# Substitutions in a minibinder against 2-iminobutanoate/2-iminopropanoate deaminase

The target was 2-iminobutanoate/2-iminopropanoate deaminase, an enzyme that hydrolyses reactive intermediates of amino acid metabolism.

Target sequence: MADSQHDSHLPRTENPATLSKPGGHYSHVAVANGFVFVSGQLPITPQGDKLSEASFEVQAEQVLANVQAALKGAGSSVAQLVQVRVYIVDVEHWMSFNQIYARWAGEARPARAVVPVPQLHYGFRIEVEATALVAAR

Starting minibinder, 89 residues: SLPRKLSKEEAVEKLRRKVERALREIEEKGEVKDPERMEKLREAAKEKLEGGIKLIREDDFEAAVVYFKDSEGKAFYVLFSAYETPEDQ

Here is the predicted structure of the unmutated complex.
């Protein structure tokens, strides 16, 4: 009897337990109109470790794992990706990112941008945001 | 064919093995030479392993870096996936 009606005119927001707490006034995930919006994921482990001193490659692996966890928590998946935006510090990492991303994305080929930025919070080298379709219908 | 998703208990055992292997390799390669630092590293790794196990069992956790440091701040990591990989074969 505790089920409340979901108001379909308001977005549903979620913070999957497999991600660390959001670091500010936002949710990891918002769901609306059949879309899942994943907030920019940072190289922070589910246990809250900030990986700013790790290599770019380790940071990229963690960020993509976080996006995948956010998608799963919202009833979506990597296969349902529509758009991916990647922010990197030092464009020299573009090629290693692309290799890691390709393994992670598999057959998925969403719209994508990779954008160099001057700095990211806590000295992180990468951040990724994404939009996907809700897979569970 | 697609990779098989491990059961929760298979995933727990896999994570345990990967952390234990990482610690063995760190010691064997001499990356942490001081025995006291090595023991503290094992303790830190056990704490992170316990946290990862809880996530697998309670929240169906599928992938992450498990990250731990020695007493001087030297960092180590383990990559984990709850899906069967070629390394598991």
């Amino acid at each position: 009897m505790a089920d409340s009606q979901h108001d379909s005119h308001l977005p549903r927001t979620e913070n999957p337990a497999t991600l660390s707490k959001p670091g500010g006034h936002y949710s990891h995930v918002a769901v609306a109109n059949g879309f899942v919006f994943v907030s920019g994921q940072l190289p922070i482990t589910p246990q809250g470790d900030k990986l700013s001193e790790a290599s770019f490659e380790v940071q990229a692996e963690q960020v993509l794992a976080n996006v995948q966890a956010a998608l799963k928590g919202a009833g979506s998946s990597v296969a349902q990706l529509v758009q991916v935006r990647v922010y990197i510090v030092d464009v020299e990492h573009w090629m290693s990112f692309n290799q890691i991303y390709a393994r992670w994305a598999g057959e998925a080929r969403p719209a994508r941008a990779v954008v160099p930025v001057p700095q990211l919070h806590y000295g992180f080298r990468i951040e990724v945001e994404a939009t996907a379709l809700v897979a569970a219908r | 064919s697609l990779p098989r998703k491990l059961s929760k208990e298979e995933a727990v055992e896999k994570l345990r093995r990967k952390v234990e292997r990482a610690l063995r390799e760190i010691e064997e390669k001499g990356e942490v030479k001081d025995p006291e630092r090595m023991e503290k590293l094992r303790e830190a790794a056990k704490e992170k392993l316990e946290g990862g196990i809880k996530l697998i069992r309670e929240d169906d956790f599928e992938a992450a870096v498990v990250y731990f440091k020695d007493s001087e701040g030297k960092a180590f990591y383990v990559l984990f996936s709850a899906y069967e990989t070629p390394e598991d074969q």

The site on the target combined a helical surface (V58, E61, Q62, A65, Q68 and K72) with loop residues, namely A17, T18 and most of the stretch from T45 to A54. The binder faced it mainly with helix 2, the following loop and strands 1 and 2. All structures and effects on binding were computed by structure prediction, and none was measured. Each variant was made from the best design so far and compared with it.

## E62K

Binder loop residue E62 lay against target K72 and formed a salt bridge with it. The predicted verdict on E62K was an impaired binder. The variant could not be placed reliably on the target, probably because charge reversal turned attraction to K72 into repulsion.

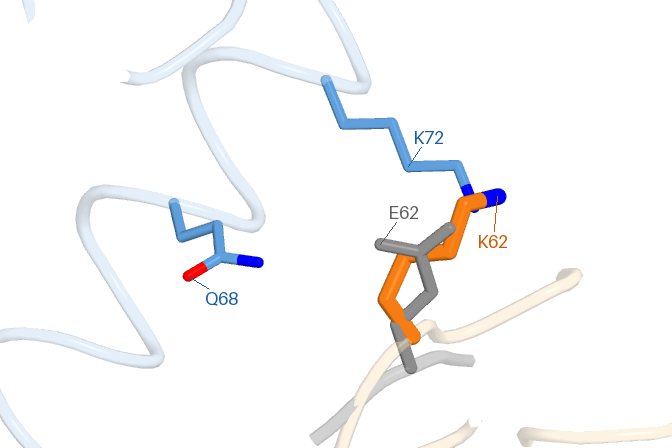
E62K overlaid on the earlier pose near target Q68 and K72, with the old side chain gray, the new one orange and target residues blue. Each close-up shows one of several predicted models, with close polar atoms joined by dashes; the discussion ignores those that don't recur across predictions.

## Y67Q

Y67, on binder strand 1, rested against target D49 and L51. Y67Q yielded a binder expected to grip the target less firmly. Its binding mode was uncertain, but a polar amide is plausibly a poor partner for the hydrophobic side chain of L51.

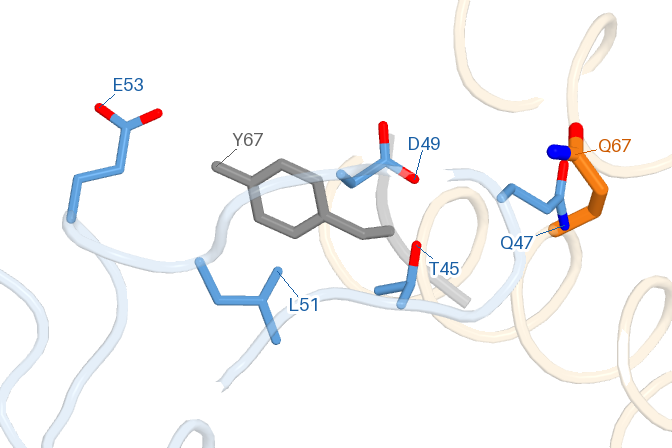
Y67Q overlaid on the earlier pose, with target T45, Q47, D49, L51 and E53.

## V65I+Y67M

On strand 1, V65 contacted target L51 and V58 and made a backbone hydrogen bond to target Q62, while Y67 met target D49 and L51. Modeling suggested that, upon V65I+Y67M, the binder lost affinity. No dependable complex emerged. The larger isoleucine may have crowded the strand, although this variant could not separate the two substitutions.

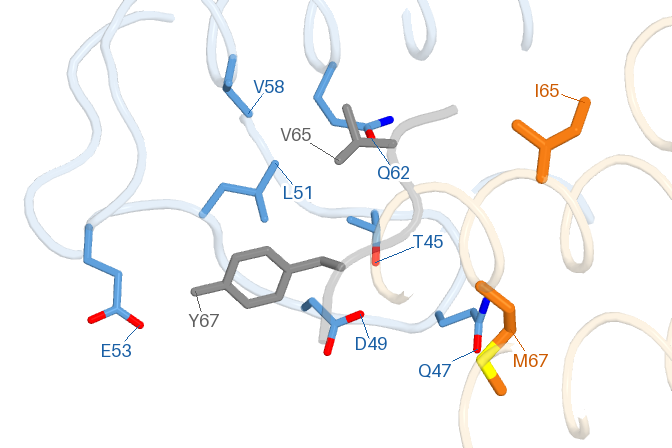
V65I+Y67M overlaid on the earlier pose, with target residues including D49, L51, V58 and Q62.

## D60E

Binder loop residue D60 engaged target K72 through a salt bridge and a backbone hydrogen bond. D60E was predicted to give an equivalent binder and was not kept. E60 lay against target A17 instead, and binder F61 gained contact with target Q47. This new packing may have offset the lost bonds to K72.

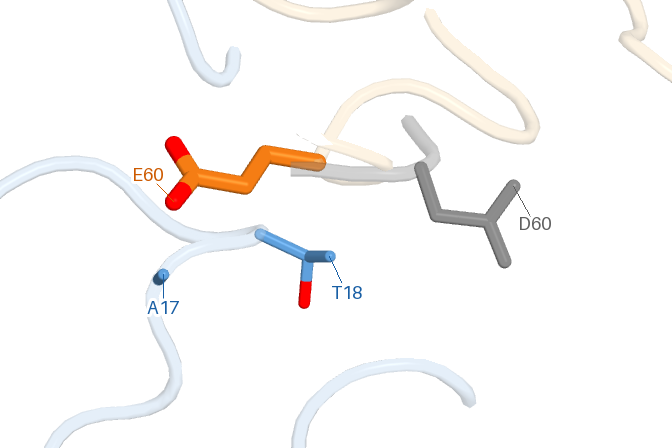
D60E near target A17 and T18, with the earlier binder overlaid on the new pose.

## E62D+K69Q

Binder E62 paired with target K72, whereas K69 on strand 1 had no persistent partner. E62D+K69Q yielded a binder with a weaker computed grip, and its position on the target was unresolved. Aspartate may be too short to reach K72 well, but an effect of K69Q could not be excluded.

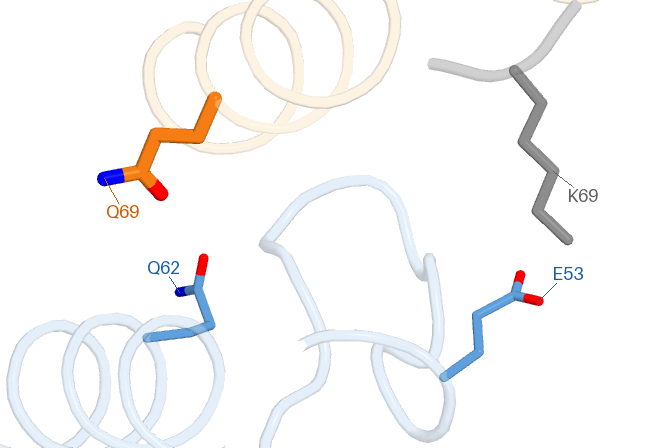
K69Q in the variant overlaid on the earlier pose, with target E53 and Q62.

## D59A+Y67Q

D59 on binder helix 2 touched target A17, and Y67 lay against target D49 and L51. Upon D59A+Y67Q, the modeled affinity fell, and no reliable arrangement was found. Y67Q had been unfavorable alone and could account for the loss, leaving the effect of D59A unknown.

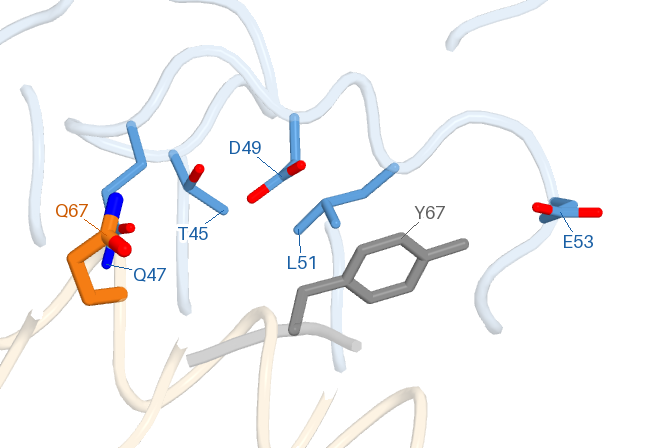
Y67Q in the double variant overlaid on the earlier pose, with target T45, Q47, D49, L51 and E53.

## K48Y

K48 on helix 2 formed a salt bridge with target D49 and a backbone hydrogen bond to target Q47. The prediction for K48Y was an impaired binder, without a well-defined placement. An uncharged tyrosine cannot replace the salt bridge, which probably helped hold the helix against this target loop.

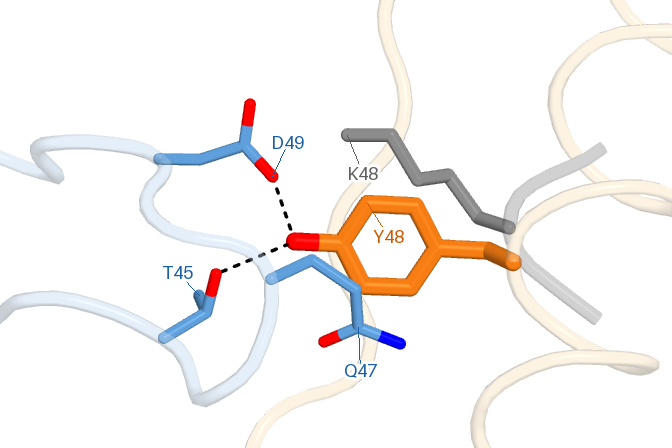
K48Y with target T45, Q47 and D49.

## K5H

K5, in a loop near the binder's N terminus, sat close to the like charge of target K72. K5H yielded a binder expected to grip just as firmly, and it was not retained. H5 made no lasting contact with the target, suggesting that any repulsion at this peripheral position had cost little.

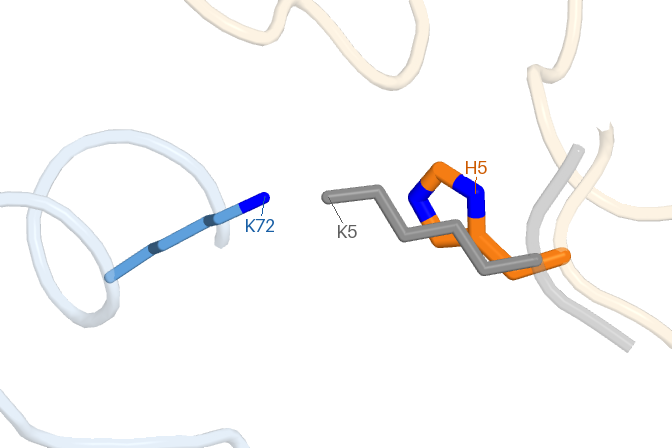
K5H with target K72.

## D59E

D59E lengthened the acidic helix 2 side chain that touched target A17. Modeling suggested that the binder retained its affinity. E59 reached target T18 as well as A17, apparently to little benefit, since neither offers a complementary charge. The starting design remained the best design so far.

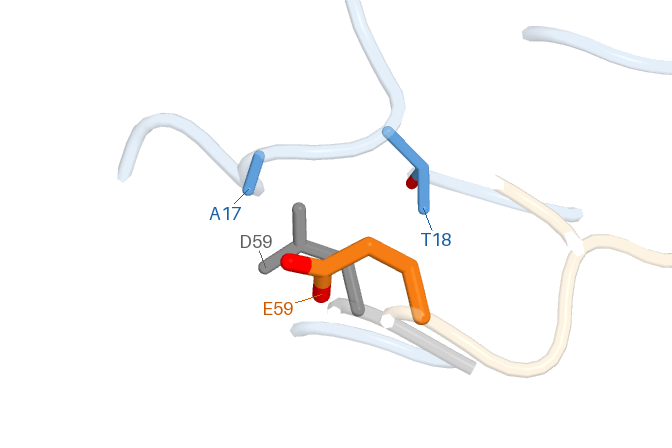
D59E with target A17 and T18.

## D59H+A63F

Binder D59 rested on target A17, while A63 on strand 1 only grazed target A65. The predicted verdict on D59H+A63F was an improved binder, and both substitutions were carried forward. H59 kept the A17 contact, and F63 lay against target E61 and A65. The aromatic ring may have covered helical surface beyond the reach of alanine, but neither substitution was tested alone.

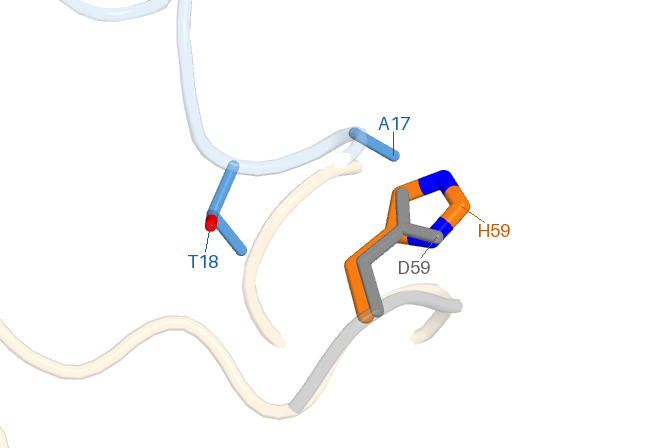
D59H with target A17 and T18.

## G51N

G51 on helix 2 made only glancing contact with target Q47. G51N yielded a binder predicted to grip far less firmly than the best design so far. No trustworthy complex was obtained. Glycine probably allows a close approach to the target loop that a side chain would hinder.

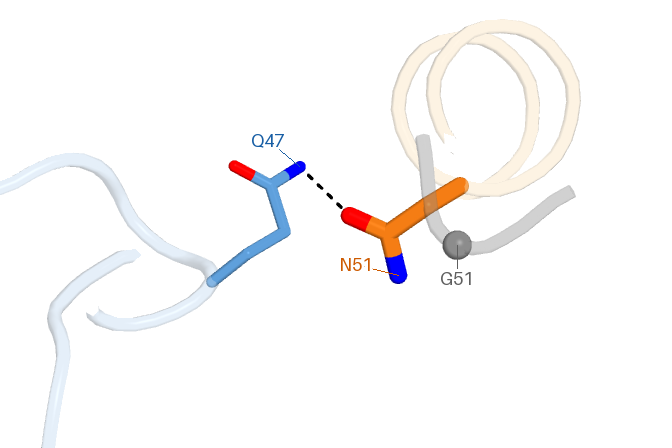
G51N with target Q47.

## L55M+L79Q

L55 on helix 2 brushed target A17, P46 and Q47, and L79 on strand 2 had no consistent target contact. Upon L55M+L79Q, the modeled affinity dropped sharply, and the binding mode became uncertain. Such sparse contacts did not explain the loss. Either substitution might have disturbed the binder's own hydrophobic packing.

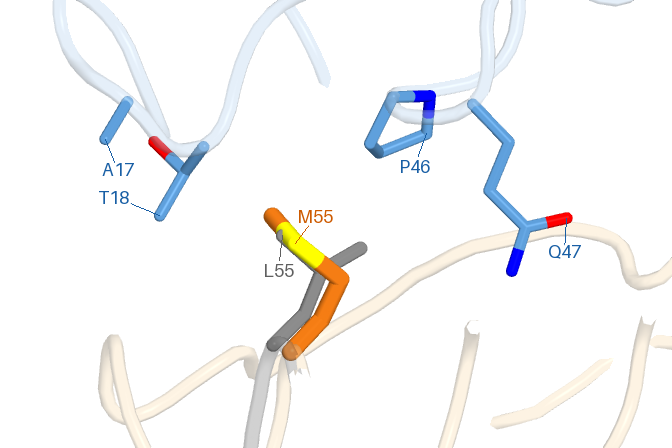
L55M with target A17, T18, P46 and Q47.

## F61L

F61, in the binder loop between helix 2 and strand 1, sat against target T18 and P46. F61L was predicted to give a greatly improved binder and was carried forward. L61 touched the same two residues, so the contacts alone did not explain the gain. A smaller aliphatic side chain may fit between these target loops more easily than a rigid ring.

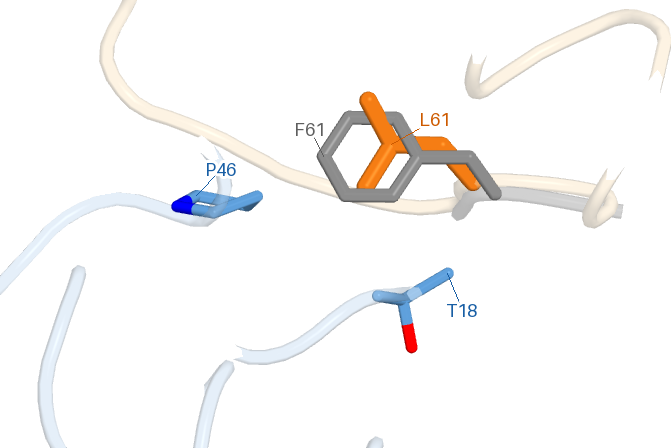
F61L with target T18 and P46.

## G51E

Binder G51 still lay at the edge of contact with target Q47. G51E yielded a binder expected to hold the target less firmly, and glycine was kept. E51 did pack against Q47, but the contact presumably failed to repay the cost of fitting a side chain there, consistent with G51N.

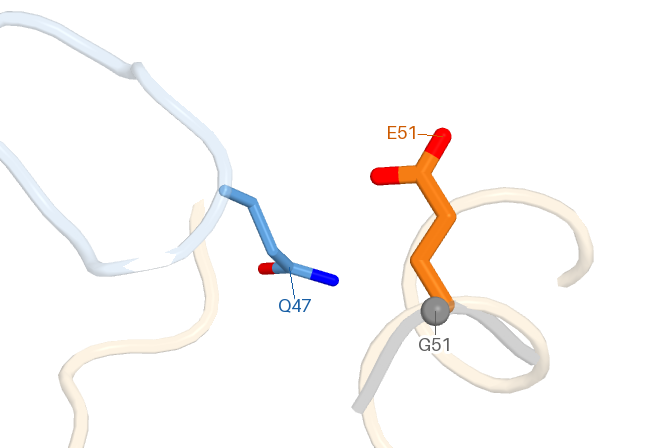
G51E with target Q47.

## Y67M

Y67M, this time alone, replaced the strand 1 tyrosine lying against target D49 and L51. Modeling suggested that the binder gained affinity, and the variant became the best design so far. M67 kept both contacts. On strand 2, Y77 moved from target V58 to L51 and hydrogen-bonded to the backbone of target A54, while binder L79 took up contact with V58.

The flexible, nonpolar methionine may have let the neighboring strand settle onto the target. The result also cast suspicion on V65I in the earlier V65I+Y67M variant, although the backgrounds differed.

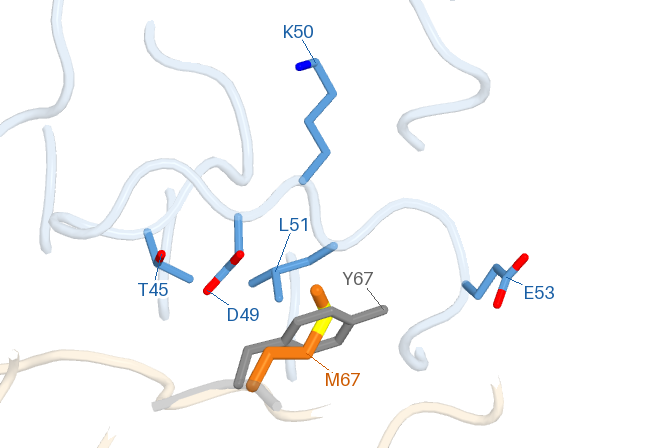
Y67M with target T45, D49, K50, L51 and E53.

## L61F

L61F restored phenylalanine where binder L61 contacted target T18 and P46. The computed verdict was an impaired binder, so leucine stayed. F61 met the same partners, and binder E62 gained a hydrogen bond to target Q68. That bond apparently did not compensate, supporting the inference that side-chain shape mattered at position 61.

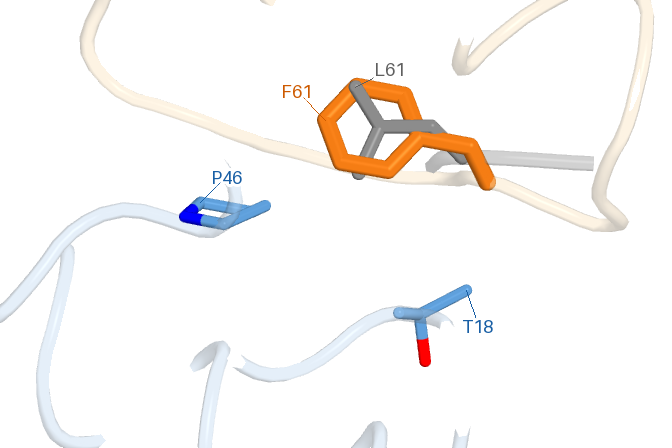
L61F with target T18 and P46.

## F63Y

F63 on strand 1 lay against target A65. F63Y yielded a binder predicted to grip just as firmly, and it was not adopted. Y63 contacted target Q68 instead, and binder L79 lost its contact with target V58. This partly polar helical surface seemed to accommodate either ring.

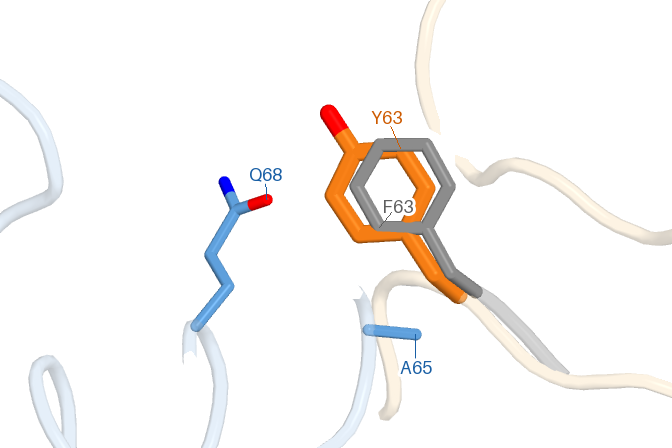
F63Y with target A65 and Q68.

## D59H+F61L+A63F+Y67M

The best design overall carried D59H+F61L+A63F+Y67M. Its predicted binding was far better than that of the starting design, and its interface was modeled with confidence.

Final sequence: SLPRKLSKEEAVEKLRRKVERALREIEEKGEVKDPERMEKLREAAKEKLEGGIKLIREHDLEFAVVMFKDSEGKAFYVLFSAYETPEDQ

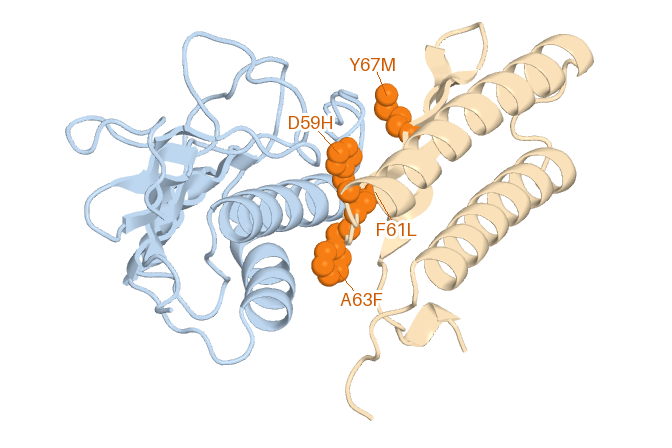
The final complex, with the target pale blue, the binder pale orange and the side chains of D59H+F61L+A63F+Y67M as orange spheres.

## What the target wants from a binder

The predictions favored a hydrophobic center of carefully sized side chains. Binder V65, M67, Y77 and L79 together covered target L51 and V58, supported by backbone hydrogen bonds to target Q62 and A54. Binder L55, L61 and A64 gathered around target P46. The clearest preferences were leucine over phenylalanine at position 61, seen in both directions, and methionine over tyrosine at 67. Histidine at 59 and phenylalanine at 63 were favored as a pair, with tyrosine about equally acceptable at 63.

At the edges, the predictions favored complementary charges, with binder K48 facing target D49 and binder E62 facing target K72. Binder positions 5, 59 and 60 tolerated the single substitutions tried, whereas position 51 was best left as glycine.

The models argued against reversing the charge at binder position 62, replacing the lysine at 48 with tyrosine, or placing glutamine at 67. V65I+Y67M, E62D+K69Q and especially L55M+L79Q were disfavored as combinations. An added contact did not by itself raise predicted affinity, and the fit of each side chain appeared to matter more.